Mutating an antibody Fv against the UPF0235 protein D1222_01615

The target was UPF0235 protein D1222_01615 from Alphaproteobacteria, with the sequence: MRLSVRVTPNASADRIEDLTHDADGRPSLKVRVRAVPEKGKANVAVEALLAKALGLPKSAVKVVTGQASRTKGVDIETENGSAAARQIEEWMGDG

The starting Fv, numbered sequentially along its heavy (H:) and light (L:) chains, was: VH: QVQLVQSGAEVKKPGASVKVSCKASGYVFAGDYYHWVRQAPGQGLEWMGRIILGFIDIKYAPRLQDRVTMTRDTSTSTVYMELSSLRSEDTAVYYCARIANFSDEDYWGQGTTVTVSS VL: DVVMTQSPLSLPVTLGQPASISCKSSQSLLYYNGYNYLHWFQQRPGQSPRRLIYKASDRDSGVPDRFSGSGSGTDFTLKISRVEAEDVGVYYCMQSVQKPYTFGQGTRLEIK

In silico complex, binder last:
């Protein structure tokens, strides 16, 4: 599965927040991390936060696009119908 | 196979606080959404807010946000709702519920009656 | 806040006959993902609420197929094809498209 994530680095806490939408209506999951915005550090923190929240090993979550951008594409390795897949549906469908 | 068990009934005076617990058992997932809903005597349902068990993402109804605090203890799979500065109009049955938009199951606690009277 | 208006508020029904409850919202409940975030709950006398229908038309597990939901946008309907004695209670619609989530006033279903 691929998830669009909007990242705020240098935050006071690691936290998953609400959805945001771009001008085309495309959703991104807002995420805050304490990590500095230097290349790699914020991405590792995002991967760790999402893996923990989804109950997955760290190796199942990888930033694959936007490594230097606040809007990142994140690949999540999980099976269809899994608890993690259902959680992603709930996050992206939270009204 | 999920059960939500709430703490017992409470009688409070105006100006006091109340804290209601809701313990989940069975299949409990860290990403589960827990809602608090109250119902005054003879009235309809009012959504108070929701919390996600495994990490902090809390949303409060704006009318209550200055008086309500929701917390959780992941080690015991328990969520809490605390309402301060109680008034007589806060007399209600308070429900916790696990509700999801993309699951065909919902679970409700038995309700906790809170009575606010002088 | 999204205002949810139910009609009728009182619904006496003969056993075995159909029943229909209307719910209208002050704003569209259609979300960006193509779903209508309108849900139906039943509260039997002395019991906690129970969801019957979610996302306008999806039946929850264990809910009899005599219950069906329909509608889109701002106009929604819950139907009971043949009312049974156990269906006595209050029925609420709820929206979850926008916080705070809001309920209709309730429709009391009674056997006449």

All structures were computed models, and all outcomes were predictions drawn from them rather than measurements.

Design 1. L:Y31S/L:K99S was predicted to destabilize the complex strongly compared with the starting Fv. L:Tyr31 in CDR-L1 had rested against the target's last residues, Gly93, Asp94 and Gly95, and hydrogen-bonded to the Asp94 backbone. L:Lys99 in CDR-L3 had formed a salt bridge with Asp94 and a hydrogen bond to the Gly95 backbone. Serines were probably too short to replace these contacts, although no reliable binding pose emerged to confirm it. The start remained the running best.

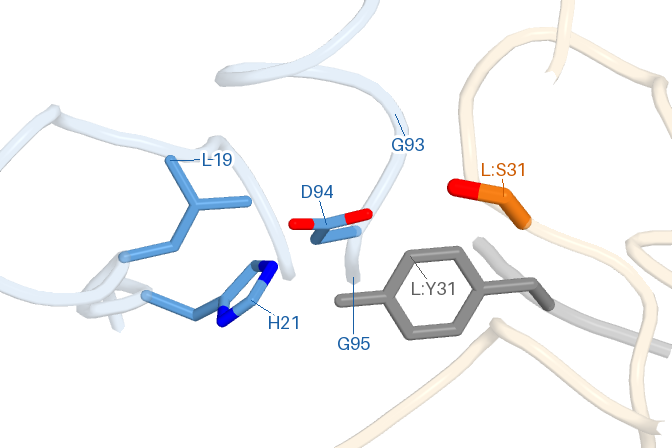
L:Y31S with the old side chain in gray, the new one in orange, and target Leu19, His21, Gly93, Asp94 and Gly95 in blue. Each close-up shows one of several predicted models, with close polar atoms joined by dashes; some don't hold up in repeat predictions, and the text doesn't count them.

Design 2. L:Y101R, in CDR-L3, was predicted to destabilize the complex. The tyrosine had hydrogen-bonded to target Asp94. Arginine can pair well with aspartate, but this variant could not be placed confidently on the target. Asp94 already had salt bridges to H:Arg50 and L:Lys99, so another positive charge may have crowded the site.

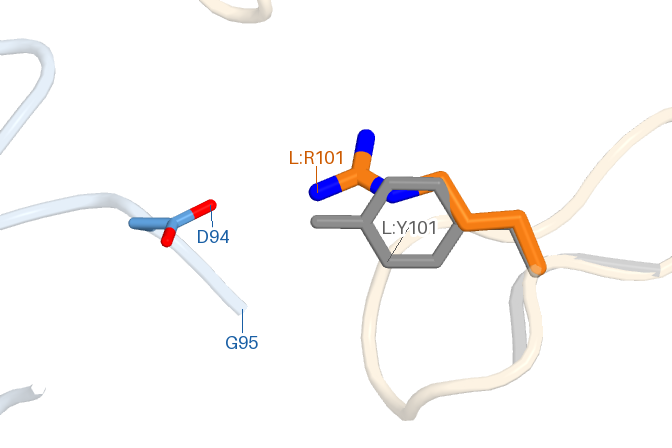
L:Y101R overlaid on the earlier pose, with target Asp94 and Gly95.

Design 3. For H:A100E in CDR-H3, the prediction was a destabilized complex. The small alanine had sat against target Glu90. The glutamate's own contacts were uncertain, but a larger, negatively charged side chain beside another carboxylate suggested repulsion, crowding or both.

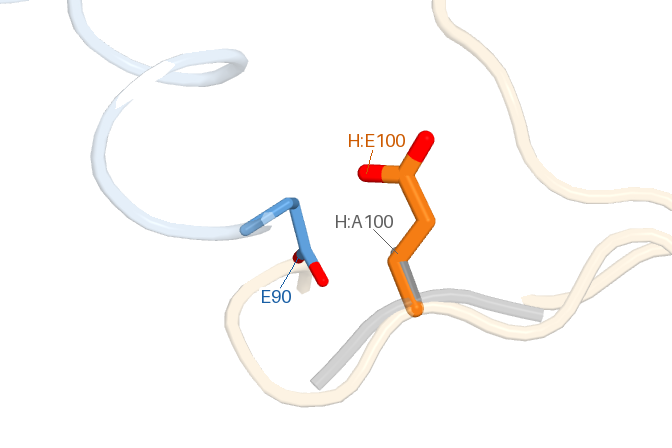
H:A100E superimposed on the earlier pose beside target Glu90.

Design 4. The CDR-H1 mutation H:Y33W was predicted to destabilize the complex. H:Tyr33 had packed against target Trp91 and Asp94, whereas the tryptophan variant gave no dependable pose. The position stayed aromatic, so the wider ring or the missing hydroxyl was the likely problem.

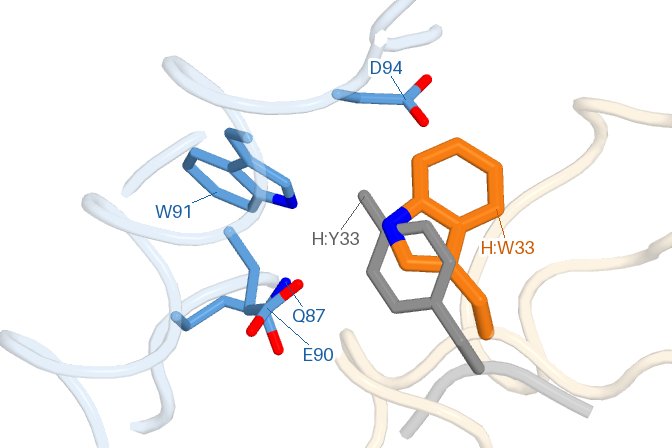
H:Y33W with target Gln87, Glu90, Trp91 and Asp94.

Design 5. Together, H:F102R/L:Y101H were predicted to destabilize the complex severely. H:Phe102 in CDR-H3 had lain against target Glu89, Glu90 and Gly93, with a backbone hydrogen bond to Glu90, while L:Tyr101 had bonded to Asp94. The nearby glutamates might have seemed to invite arginine, yet no convincing arrangement resulted. Lost ring packing or the shorter reach of histidine could each have contributed.

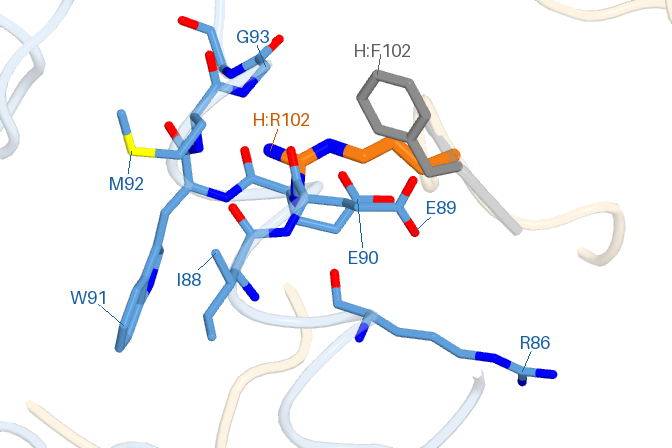
H:F102R laid onto the earlier pose, with target Arg86 and Ile88 through Asp94.

Design 6. With H:I56P/L:V97I, strong destabilization was predicted. H:Ile56 in CDR-H2 had only grazed target Arg15, as had L:Val97 in CDR-L3 with target Gly95, and the variant's placement was unresolved. Such marginal contacts did not explain the result. Proline restricts the backbone and might have distorted CDR-H2, but it was not tested alone.

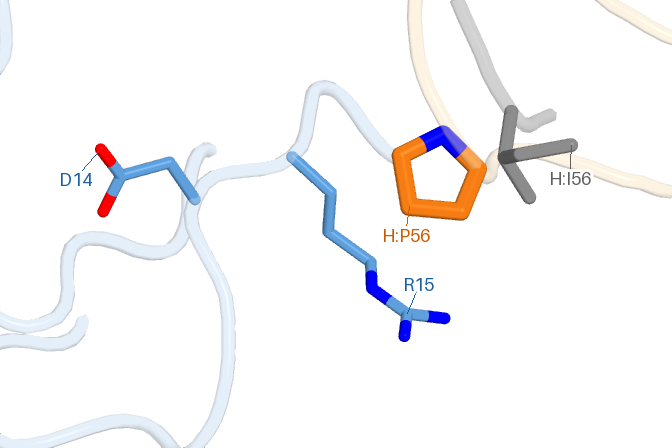
H:I56P near target Asp14 and Arg15.

Design 7. H:N101M, in CDR-H3, was predicted to stabilize the complex and became the running best. Methionine kept the backbone hydrogen bond that asparagine had made to target Glu90, a kind of bond that needs no particular side chain. Elsewhere, L:Tyr31 lost its packing against target Gly93 and Asp94. With no new interaction to point to, the contacts left the gain unexplained.

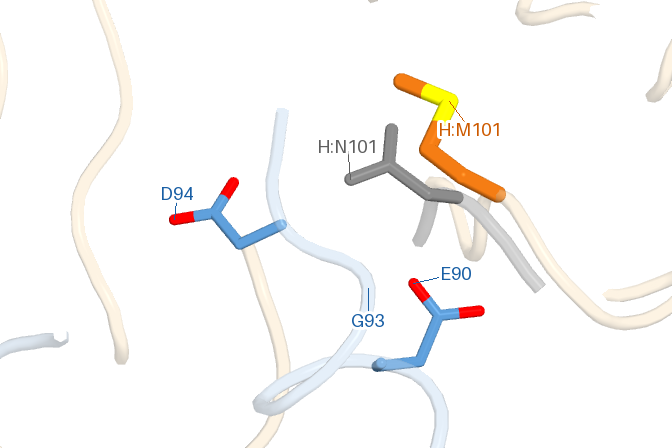
H:N101M with target Glu90, Gly93 and Asp94.

Design 8. H:A100K/H:M101R was predicted to destabilize the complex greatly. H:Ala100 had been in faint contact with target Glu90, and H:Met101 had held the backbone bond to it. With both positions basic, the Fv had no well-defined pose. Since designs with either charge at H:100 fared worse, limited room there was a plausible common cause, though the arginine could also have been responsible here.

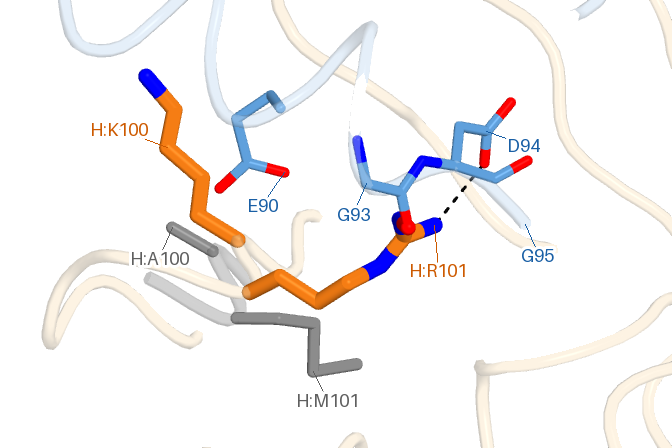
H:A100K/H:M101R with target Glu90, Gly93, Asp94 and Gly95.

Design 9. The CDR-L1 pair L:Y31D/L:Y35L was predicted to destabilize the complex strongly. L:Tyr31 had bonded to the backbone of target Asp94 and leaned on Gly95, while L:Tyr35 had merely brushed Glu89. The new contacts could not be assigned. Aspartate removed a ring and added negative charge near an acidic tail, making it the likelier culprit, but the mutations were not separated.

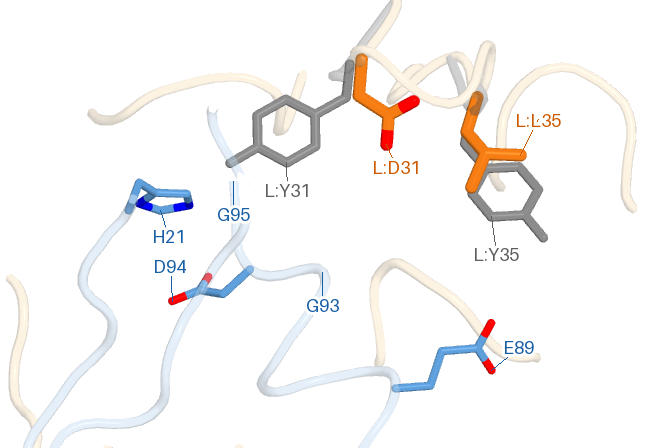
L:Y31D/L:Y35L overlaid on the earlier pose, with target His21, Glu89 and Gly93 through Gly95.

Design 10. For H:R50Y/H:F102H, the prediction was a large destabilization. H:Arg50 in CDR-H2 had formed a salt bridge with target Asp94, and H:Phe102 had covered Glu89, Glu90 and Gly93. The variant's pose was too uncertain to read. A neutral tyrosine could not have kept the salt bridge, although this pair alone could not show which mutation did the damage.

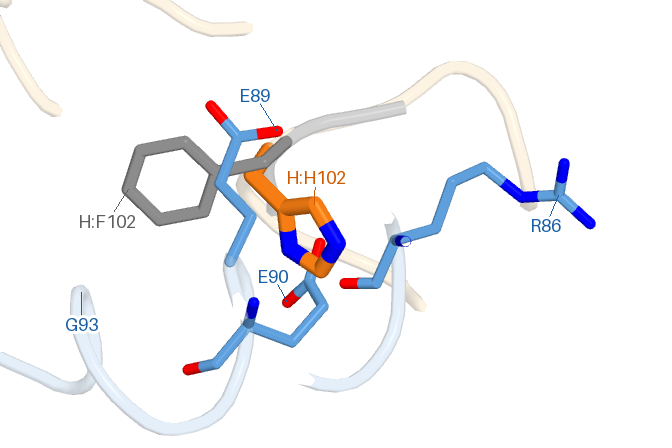
H:F102H superimposed on the earlier pose, with target Arg86, Glu89, Glu90 and Gly93.

Design 11. The CDR-H2 pair H:F55M/H:D57W was predicted to stabilize the complex and joined H:N101M in the running best. H:Asp57 had touched target Glu17 while sitting near the like charges of Asp18 and Asp94. Tryptophan removed that charge, spread across Ile16 through Leu19, Leu29, Trp91 and Asp94, and hydrogen-bonded to the Glu17 backbone. H:Met55 retained the phenylalanine's contacts with Ile16 and Trp91, but not Ala53. H:Tyr33 gained packing against Glu90 and hydrogen bonds to its backbone and to Asp94, while L:Tyr32 lost its bond to the Met92 backbone and L:Tyr101 its bond to Asp94. Broader packing and less repulsion probably outweighed those losses.

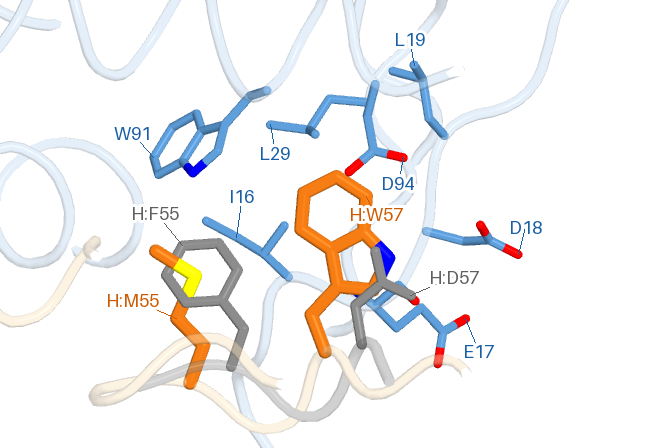
H:F55M/H:D57W with target Ile16 through Leu19, Leu29, Trp91 and Asp94.

Design 12. H:F102H on its own was predicted to stabilize the complex and was carried forward. Histidine kept the backbone bond to target Glu90 and the packing against Glu89, but no longer lay against Glu90 or Gly93. H:Tyr33 gained packing with Asp94, and L:Tyr31 settled against Met92 and bonded to its backbone. Meanwhile H:Trp57 lost Leu19, and L:Tyr37 lost its Gly93 backbone bond and Gly95 contact. A smaller, polar ring may have suited this acidic surface. The result cast suspicion on H:R50Y in design 10, although the background had since changed.

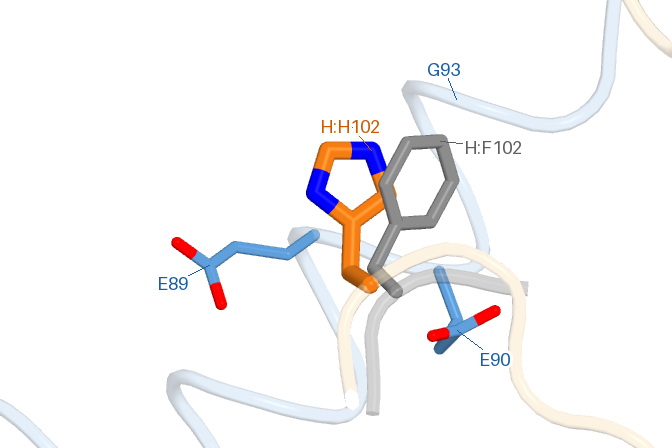
H:F102H beside target Glu89, Glu90 and Gly93.

Design 13. H:M101Y/L:Y32Q was predicted to destabilize the complex severely. H:Met101 had supplied a backbone bond to target Glu90, and L:Tyr32 in CDR-L1 had rested on Gly25, Arg26 and Pro27. No trustworthy pose remained. Glutamine lacks the flat face that packs well against proline, and tyrosine may have been too bulky at H:101, so either could have mattered.

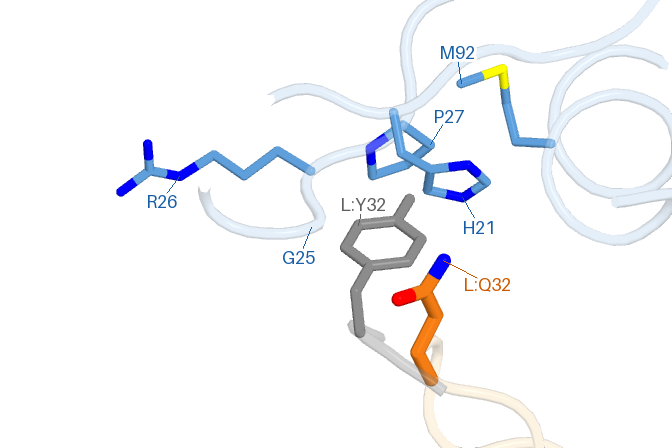
L:Y32Q with target His21, Gly25, Arg26, Pro27 and Met92.

Design 14. Introducing H:Y33P was predicted to destabilize the complex. The tyrosine had packed against target Glu90, Trp91 and Asp94 and hydrogen-bonded to the Glu90 backbone and to Asp94, whereas proline made no lasting contact. H:Trp57 also lost its bond to the Glu17 backbone. Added packing of H:Trp57 with Leu19 and of L:Tyr31 with Gly95 apparently did not compensate. Alongside design 4, this suggested that the site suited tyrosine's particular size and hydroxyl.

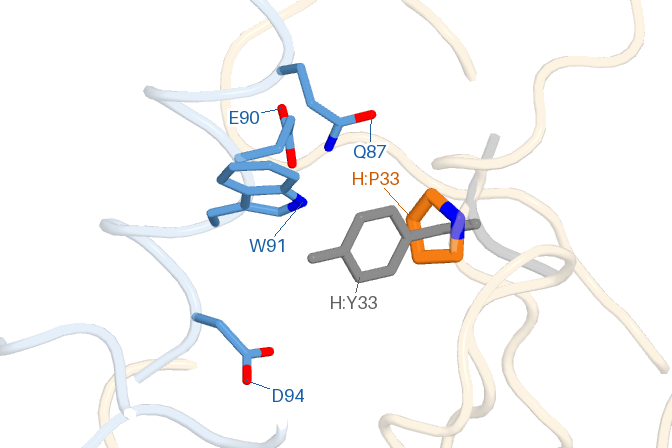
H:Y33P with target Gln87, Glu90, Trp91 and Asp94.

Design 15. With L:Y32N/L:Y101T, the complex was predicted to be greatly destabilized. Asparagine traded the ring's packing along target Gly25 to Pro27 for a hydrogen bond to the Gly25 backbone. L:Tyr101 had regained its bond to Asp94 in the running best, but the shorter threonine had no consistent contact. The Fv shifted, L:Tyr31 lost its packing with Met92, and L:Lys99 lost its bonds to the Asp94 and Gly95 backbones. One or both tyrosines probably helped position the light chain.

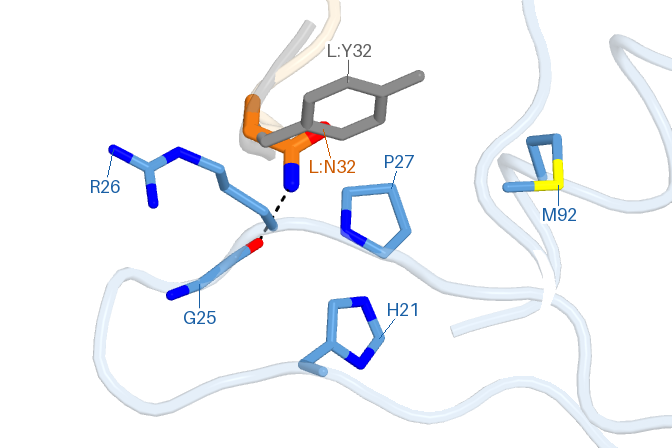
L:Y32N with target His21, Gly25, Arg26, Pro27 and Met92.

Design 16. L:K99H was predicted to destabilize the complex. Lysine had combined a salt bridge to target Asp94 with hydrogen bonds to the Asp94 and Gly95 backbones. Histidine touched both residues and bonded to Asp94 and the Gly95 backbone, and H:Trp57 picked up Leu19. Histidine is mostly uncharged at neutral pH, however, and the missing salt bridge was the probable cost.

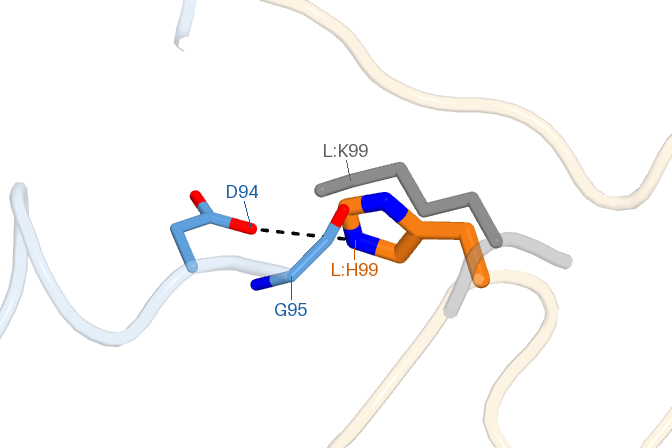
L:K99H next to target Asp94 and Gly95.

Design 17. H:W57D was predicted to destabilize the complex strongly. Tryptophan had spanned target Ile16, Glu17, Asp18, Leu29, Trp91 and Asp94 and bonded to the Glu17 backbone, while aspartate only lay against Glu17. H:Lys59 gained packing with Asp18, but H:Tyr33 lost its Asp94 bond and L:Tyr31 its Met92 packing. Because H:Met55 stayed in place, this reversion isolated the value of the tryptophan, leaving that of the methionine unknown.

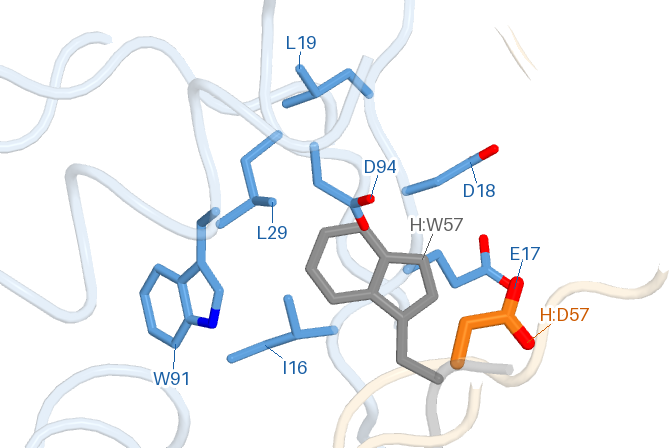
H:W57D with target Ile16 through Leu19, Leu29, Trp91 and Asp94.

The overall best was design 12, carrying H:F55M/H:D57W/H:N101M/H:F102H. It was predicted to form a far more stable complex than the start, with moderate confidence in the modelled interface.

Its sequence was: VH: QVQLVQSGAEVKKPGASVKVSCKASGYVFAGDYYHWVRQAPGQGLEWMGRIILGMIWIKYAPRLQDRVTMTRDTSTSTVYMELSSLRSEDTAVYYCARIAMHSDEDYWGQGTTVTVSS VL: DVVMTQSPLSLPVTLGQPASISCKSSQSLLYYNGYNYLHWFQQRPGQSPRRLIYKASDRDSGVPDRFSGSGSGTDFTLKISRVEAEDVGVYYCMQSVQKPYTFGQGTRLEIK

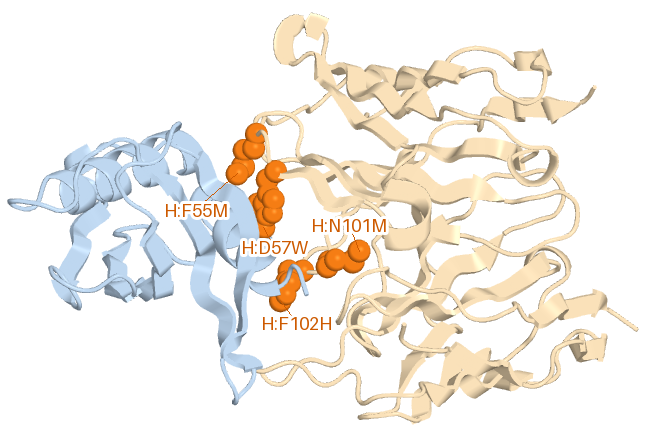
The whole final complex, with the target in pale blue, the binder in pale orange and the side chains that differ from the start as orange spheres.

The predictions favored a binder that surrounded target Asp94 with positive charges and hydrogen bond donors: H:Arg50 and L:Lys99 for salt bridges, and H:Tyr33 and L:Tyr101 for hydrogen bonds. They also favored a large aromatic at H:57, where tryptophan bridged the target's Ile16 to Asp18 strand and the helix at Trp91, flanked by hydrophobic H:Met55 and by H:Lys59 paired with Asp18. Against target Glu89 and Glu90, the preferred CDR-H3 had a small alanine at H:100, methionine at H:101 and histidine at H:102, the last two bonding through the backbone. L:Tyr31 and L:Tyr32 supplied rings for target His21, Met92 and Gly25 to Pro27, though their support, like that for H:Arg50, came only from paired mutations.

The predictions disfavored acidic residues at H:57 and H:100, close to the target's own carboxylates, and designs that swapped interface tyrosines for smaller side chains or put proline at H:33 or H:56. Extra positive charge was no shortcut on this acidic surface: every design that introduced a lysine or arginine was predicted to destabilize the complex, as was every design that replaced a salt bridge partner of Asp94.